Designing a nanobody against an Spx/MgsR family protein

How does a binder cover a greasy patch while satisfying the polar groups at its edge? This site on an Spx/MgsR family RNA polymerase-binding regulatory protein from Sulfuricurvum poses that problem, with a tryptophan and several leucines lying near a glutamate and a histidine on a largely helical surface. All structures and binding outcomes here come from computation, and none is measured.

Target sequence: MVRVFGIKNCDSVKKALQFLNAHSVPYEFHDFKTAPVGKEKISQWGRLVPVSTLFNTKGTTYRTLGLKSLALDDSGKIGWMSEHNLLIKRPVIESPKGLIVGFDPSQYEGIFAHAGQ

Starting nanobody (VHH) sequence: QVQLVESGGGLVQPGGSLRLSCAASGFSLSSSRVRMLGWFRQAPGQGLEAVAAIIVRTGRAYYADSVKGRFTISRDNSKNTLYLQMNSLRAEDTAVYYCAAELRRSPESPDSKFYWGQGTLVTVSS

In silico complex, binder last:
Amino acid sequence: MVRVFGIKNCDSVKKALQFLNAHSVPYEFHDFKTAPVGKEKISQWGRLVPVSTLFNTKGTTYRTLGLKSLALDDSGKIGWMSEHNLLIKRPVIESPKGLIVGFDPSQYEGIFAHAGQ
Amino acid sequence: QVQLVESGGGLVQPGGSLRLSCAASGFSLSSSRVRMLGWFRQAPGQGLEAVAAIIVRTGRAYYADSVKGRFTISRDNSKNTLYLQMNSLRAEDTAVYYCAAELRRSPESPDSKFYWGQGTLVTVSS
């Protein structure tokens, strides 16, 4: 089962869903705004990819919270992402072949070319 | 109405200490709607930066590298007041310090609003 986590009006999420639909890949969509993920899920992701890969430093939430100046280790980043899911890069895609963070069509081709078959 | 009022700023020599206070009204600091409490500062000619913050749900505090080991954020729920203890002050700590609180817009909403105090000036000078 492919699971896509994010918010639907994010450009990267739209592109990711468009790619999956175009390749007939079935998925479940999990909206951070209506079904937030907690520390346990984010920690599981952090064991699959570097925590810094999950941590969104380019969005309004990061700037508003002033997190650039705070000295956050991985545990701190996980804590902040758990409290504010918009600090998580979007989309996060759980697939049988691994965790994918962000919209990366080259990586999608490698993973979903086999899932569609 | 939600209000935050800072006090305790002033002139202090390098190496000195100050304690800033932030009196909250219109909400309780212990309310489950409070997501973050923090201190921010703005030095002359510079942007706003976070100094210290608490994630209220966990109680864990976080600090800027420039103040870690010297500053301590704390709160006294019986006085509905947030504090910043500033020790070993340096000239580069000179700034206007602002108290901030992030509250949920409604009890079950993932959306929040930030409330800010008016600021208190700290000057560290010989």
């Amino acid at each position: 089962m492919v699971r896509v986590f994010g918010i639907k009006n994010c450009d990267s999420v739209k592109k990711a869903l468009q790619f999956l639909n175009a390749h007939s890949v079935p998925y479940e969509f999990h909206d951070f705004k209506t079904a937030p993920v907690g520390k346990e899920k984010i920690s599981q992701w952090g064991r699959l990819v570097p925590v810094s890969t999950l941590f969104n430093t380019k969005g309004t939430t990061y700037r508003t919270l002033g997190l650039k100046s705070l000295a956050l280790d991985d545990s701190g980043k996980i804590g902040w992402m758990s409290e504010h899911n918009l600090l998580i890069k979007r989309p996060v895609i759980e697939s049988p072949k691994g965790l994918i963070v962000g919209f990366d069509p080259s990586q999608y081709e490698g993973i979903f070319a086999h899932a569609g078959q | 109405q939600v209000q935050l009022v800072e006090s305790g700023g002033g002139l202090v020599q390098p190496g000195g200490s100050l304690r800033l206070s932030c009196a909250a009204s219109g909400f309780s600091l212990s309310s489950s709607r409070v997501r973050m409490l923090g201190w921010f500062r703005q030095a002359p000619g510079q942007g706003l930066e976070a100094v210290a913050a608490i994630i209220v749900r966990t109680g864990r505090a976080y600090y800027a590298d420039s103040v870690k080991g010297r500053f301590t954020i704390s709160r006294d729920n019986s006085k509905n007041t947030l504090y910043l203890q500033m020790n070993s002050l340096r000239a580069e700590d000179t700034a206007v310090y602002y108290c901030a609180a992030e509250l949920r817009r409604s009890p079950e909403s993932p959306d929040s609003k930030f409330y800010w105090g008016q600021g208190t000036l700290v000057t560290v000078s010989s």

Numbering is sequential along each chain and follows no antibody scheme. CDR1, CDR2 and CDR3 are the binder's variable loops, supported by its framework. Each variant is made from and compared with the current lead, the best design so far, which at first is the starting nanobody. All mutations are in the binder.

1. Should the Y62->L variant, altered in CDR2, bind the target worse than the current lead? Prediction: yes, far worse. The tyrosine rests against target L72, G76 and W80, whereas the leucine variant yields no reliable model of the complex. Leucine is hydrophobic but lacks the broad, flat ring, which suggests that greasiness alone is insufficient here.

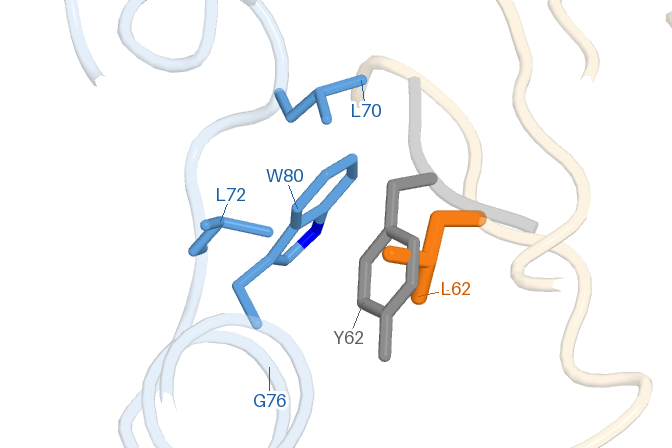
Y62->L beside target L70, L72, G76 and W80, with the old side chain gray, the new one orange and target residues blue. These views use one predicted model apiece and draw its polar contacts as dashes; the text counts only contacts that most of the models share.

2. What is the binding verdict on F114->D in CDR3? Prediction: unfavorable, with much weaker binding. The phenylalanine covers target T64 and L65, and with aspartate the binder cannot be placed confidently. Burying a charge against leucine means giving up water for little in return, a plausible reason for the loss.

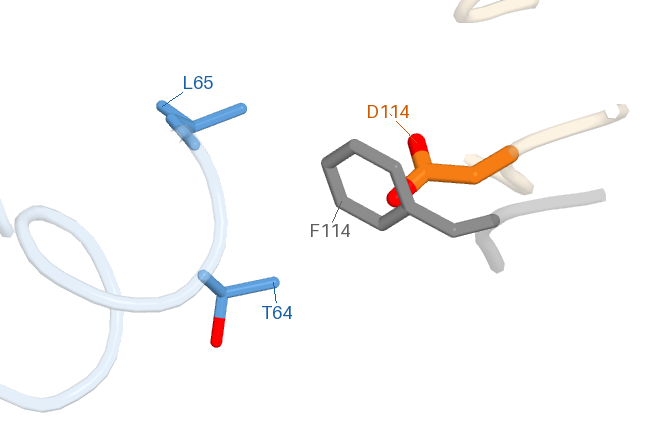
F114->D beside target T64 and L65.

3. Does I55->Y in CDR2 weaken the interaction? Prediction: yes, it weakens it greatly. The isoleucine fits against target W80 and E83, but the tyrosine variant has no dependable bound arrangement. The larger ring may simply need more room than this spot offers.

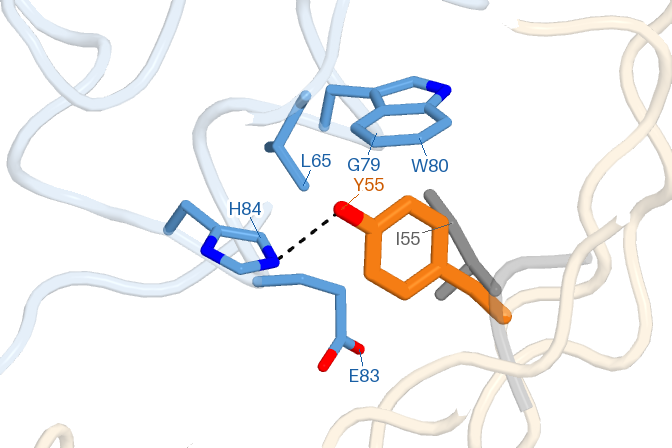
I55->Y among target G79, W80, E83 and H84.

4. Is Y62->M in CDR2, together with R104->N in CDR3, a help, a hindrance or neither? Prediction: a major hindrance. The pair removes the ring lying on target L72, G76 and W80, along with the arginine's salt bridge to target E83, and no convincing complex emerges. Either loss could matter, and this variant cannot separate them.

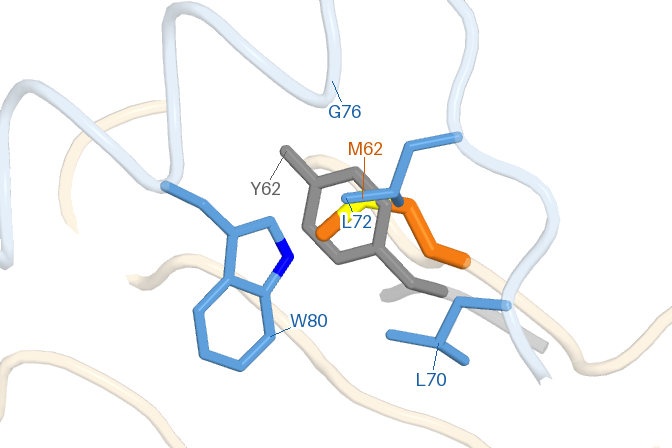
Y62->M near target L70, L72, G76 and W80.

5. Is there any binding penalty from I55->V with R57->Y, both in CDR2? Prediction: yes, a heavy one. In the current lead, I55 contacts target W80 and E83, while R57 hydrogen-bonds to target S82 and forms a salt bridge with E83. The variant's placement is uncertain. Valine has less reach and tyrosine has no positive charge, so either may contribute.

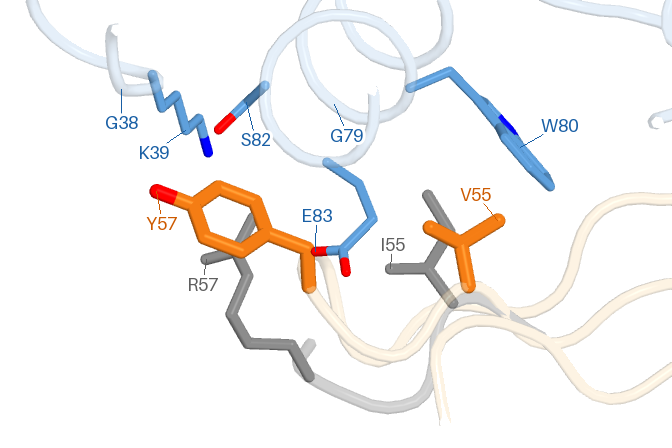
R57->Y and I55->V, overlaid on the earlier design's pose, near target G79, W80, S82 and E83.

6. Does the variant with R57->Y alone bind more tightly or more loosely than the current lead? Prediction: far more loosely. Even with binder I55 intact, no reliable complex forms in the model. Tyrosine can donate a hydrogen bond, but it cannot replace arginine's charge pairing with target E83, which likely matters.

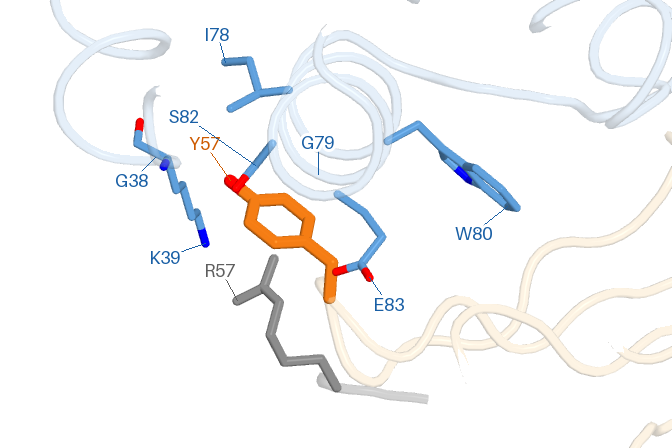
R57->Y, overlaid on the earlier design's pose, near target G79, S82 and E83.

7. Should R57->Y combined with P110->L in CDR3 bind worse than the current lead? Prediction: yes, much worse, again without a trustworthy bound structure. The proline only grazes target K33, whereas the arginine engages target S82 and E83. R57->Y is already damaging alone, so all we learn about the leucine is that it offers no rescue.

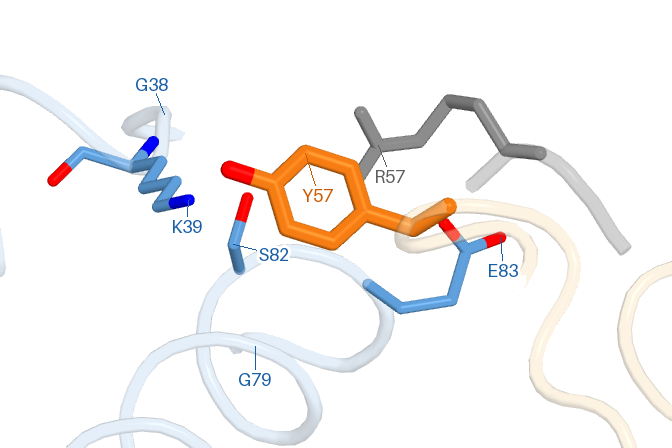
R57->Y, superimposed on the earlier design's pose, with target G38, K39, G79, S82 and E83.

8. What is the verdict on P110->A? Prediction: indifferent, with no real change in binding. Alanine brushes target K33 just as lightly as proline does, so the proline ring appears dispensable at this edge of the interface. The starting design remains the current lead.

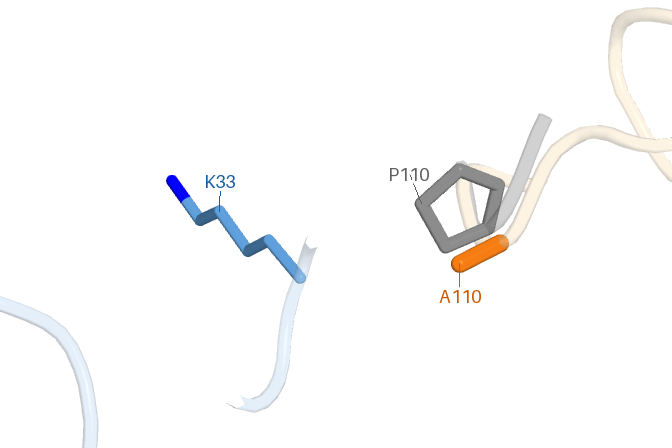
P110->A beside target K33.

9. Does R35->N in CDR1 weaken the interaction? Prediction: yes, severely. The arginine holds target E83 through both a salt bridge to its side chain and a hydrogen bond to its backbone. The asparagine variant finds no well-defined position on the target, probably because a short, neutral amide cannot do both jobs.

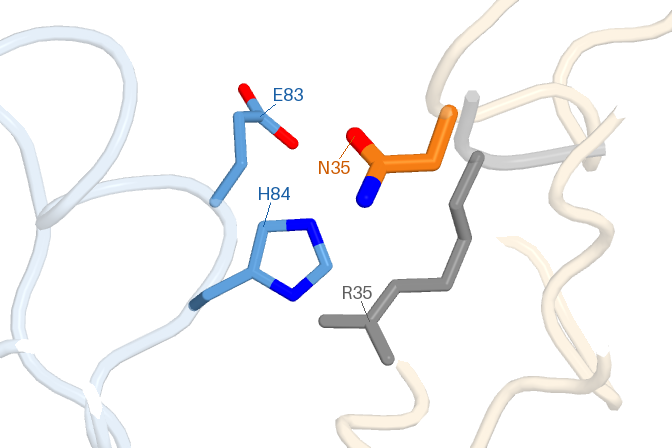
R35->N beside target E83 and H84.

10. Is M36->A in CDR1 a help, a hindrance or neither? Prediction: a great help. Alanine still contacts target W80, as methionine does. Elsewhere, binder D65 gains contact with target A71, binder A64 leaves target S69, and binder R60 loses its salt bridge to target D73 and its hydrogen bond to S75. These exchanges do not obviously explain the gain, though a smaller side chain may let W80 settle more comfortably. This variant becomes the current lead, and A36 is carried forward.

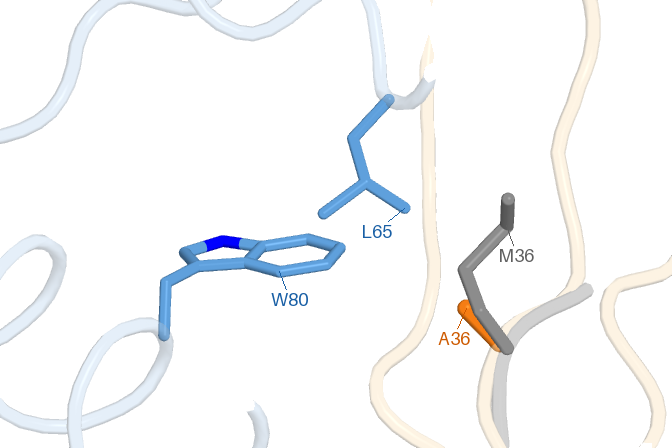
M36->A near target L65 and W80.

11. Is there any binding penalty from E102->T in CDR3? Prediction: yes, a large one. Threonine still touches target H84 but loses glutamate's hydrogen bond to it. The salt bridge from binder R104 to target E83 also disappears, as does binder D65's contact with target A71. Binder R60 regains target D73 and S75, and binder R57 adds packing against E83, apparently without compensating. The acidic group may help organize the polar contacts around H84 and E83.

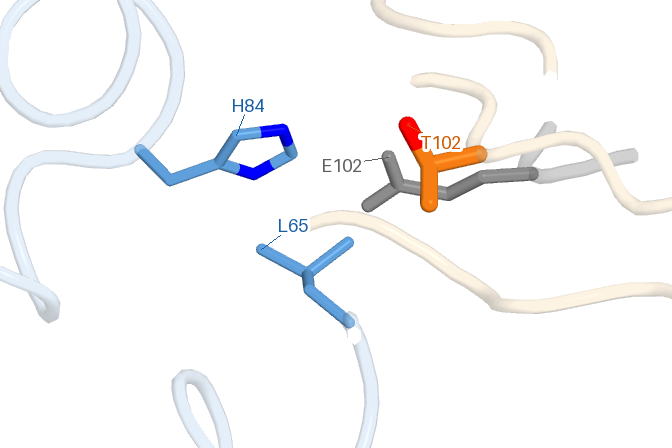
E102->T near target L65 and H84.

12. Does the variant carrying I55->T and Y62->R bind more tightly or more loosely than the current lead? Prediction: much more loosely, with no credible docked structure. Both original residues lie against target W80. Putting a hydroxyl and a charge there plausibly spoils its nonpolar surroundings, although each mutation's share is unknown.

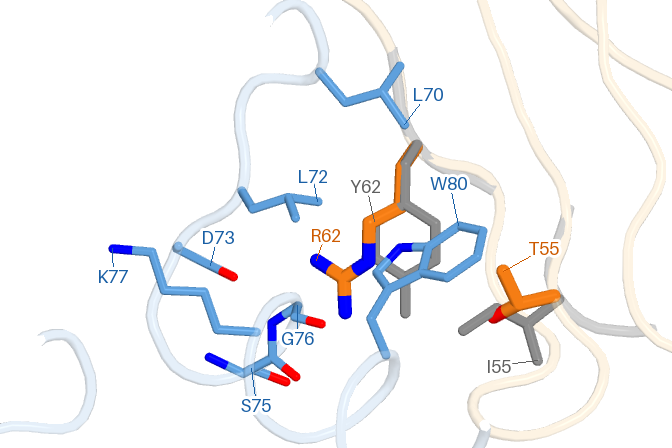
Y62->R and I55->T, overlaid on the earlier design's pose, near target L70, L72, G76 and W80.

13. Should R57->H with Y62->A bind worse than the current lead? Prediction: yes, far worse. Histidine hardly reaches target E83, so the salt bridge is gone, and alanine contacts target L70 in place of L72, G76 and W80. Binder R60 picks up packing and a hydrogen bond with target S75, seemingly a poor exchange for the combined losses.

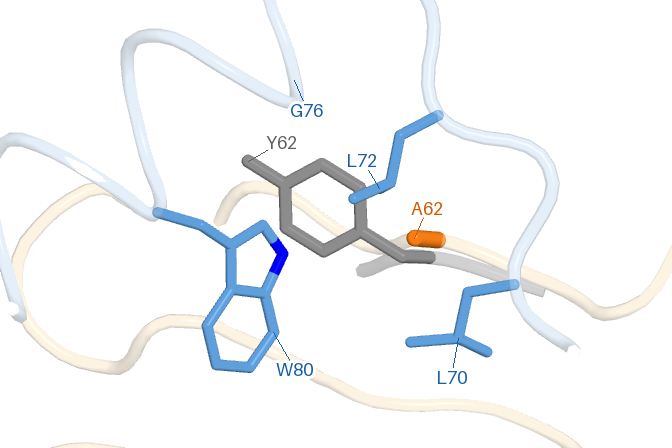
Y62->A near target L70, L72, G76 and W80.

14. What is the binding verdict on R57->K with Y62->H? Prediction: unfavorable, with weaker binding. Lysine keeps the positive charge yet only skims target E83, without arginine's salt bridge. Histidine preserves contact with target L72 and G76 and hydrogen-bonds to W80. The decline is milder than in the previous variant, perhaps because a ring, a charge or both are retained.

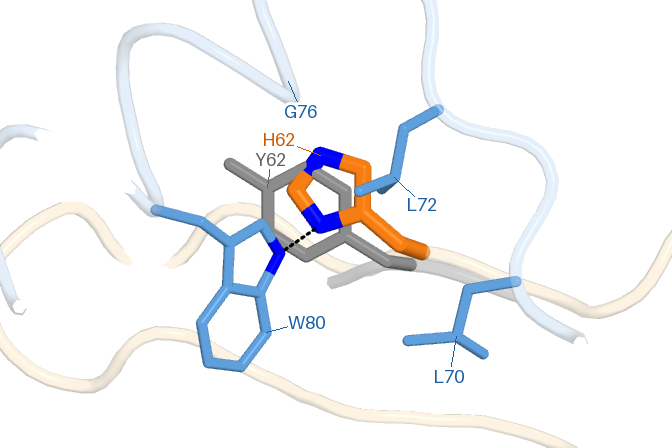
Y62->H near target L70, L72, G76 and W80.

15. Do E102->D and F114->M, both in CDR3, weaken the interaction? Prediction: no, the interaction tightens. Aspartate keeps the hydrogen bond to target H84 and now packs against L65 rather than H84. Methionine covers target T64 and L65 as phenylalanine does, and binder R35 adds packing against target E83. Reshaping the side chains while preserving their acidic and hydrophobic characters may improve the fit, though neither mutation can be credited alone. Both join A36 in the current lead.

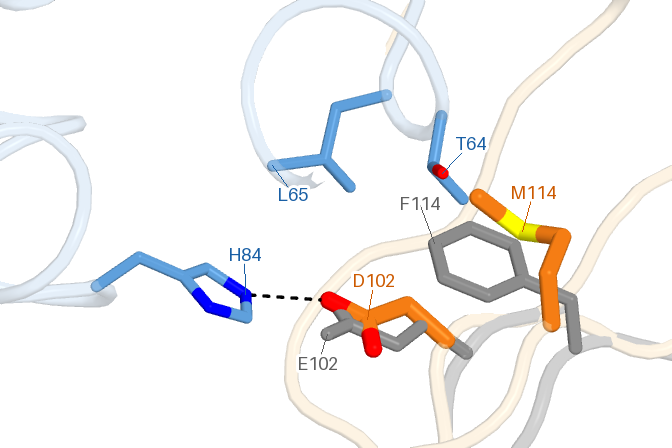
E102->D and F114->M beside target T64, L65 and H84.

16. Is A53->V in CDR2 a help, a hindrance or neither? Prediction: a hindrance. Valine retains alanine's contact with target W80 and also reaches L70, but binder framework residue F40 loses touch with target G66. The extra bulk may prop the surfaces apart, so a contact gained locally can cost one elsewhere.

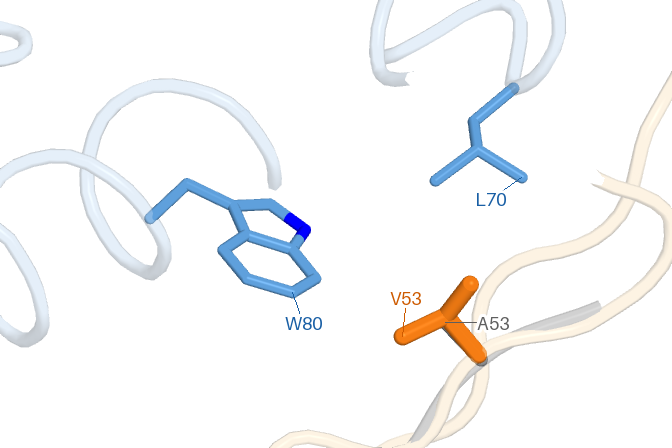
A53->V beside target L70 and W80.

17. Is there any binding penalty from Y62->G? Prediction: yes, a steep one. Tyrosine's packing against target L72, G76 and W80 gives way to a faint contact with L70. With no side chain, glycine presumably leaves this patch uncovered, and it may also loosen the binder's backbone.

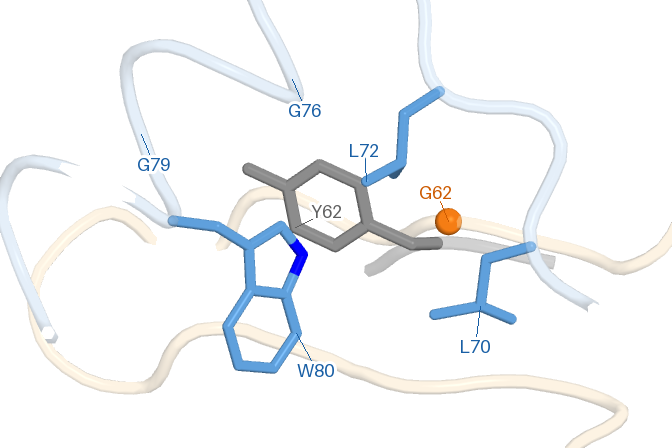
Y62->G near target L70, L72, G76 and W80.

The best design overall is variant 15, which carries M36->A, E102->D and F114->M. It is predicted to bind far better than the starting nanobody, and its interface is modelled with confidence.

Final sequence: QVQLVESGGGLVQPGGSLRLSCAASGFSLSSSRVRALGWFRQAPGQGLEAVAAIIVRTGRAYYADSVKGRFTISRDNSKNTLYLQMNSLRAEDTAVYYCAADLRRSPESPDSKMYWGQGTLVTVSS

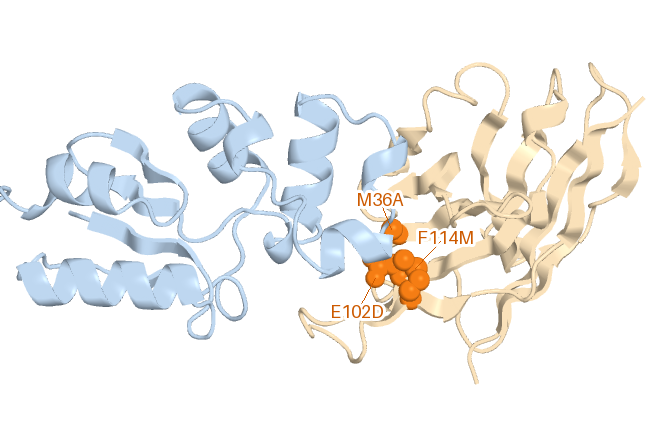
The whole final complex, with the target pale blue, the binder pale orange and the side chains that differ from the start as orange spheres.

What does this target want from a binder? Around target W80, the predictions favor carefully sized side chains: tyrosine at binder position 62, isoleucine at 55, and alanine at both 36 and 53. Over target T64 and L65 they favor a hydrophobic residue at binder position 114, methionine in the best design. Binder framework residues F40, A50 and D65 extend the contact surface, although no variant tests them.

At the polar edge, the predictions favor binder arginines 35, 57 and 104 gathered around target E83, with the evidence for R104 coming only from a paired mutation and its modelled salt bridge. They also favor an acidic residue at binder position 102 that can hydrogen-bond to target H84, while peripheral position 110 tolerates alanine. The binder changes they argue against are removing those charges, giving up the tyrosine at 62, adding bulk at 53 or 55, and placing an acid at 114.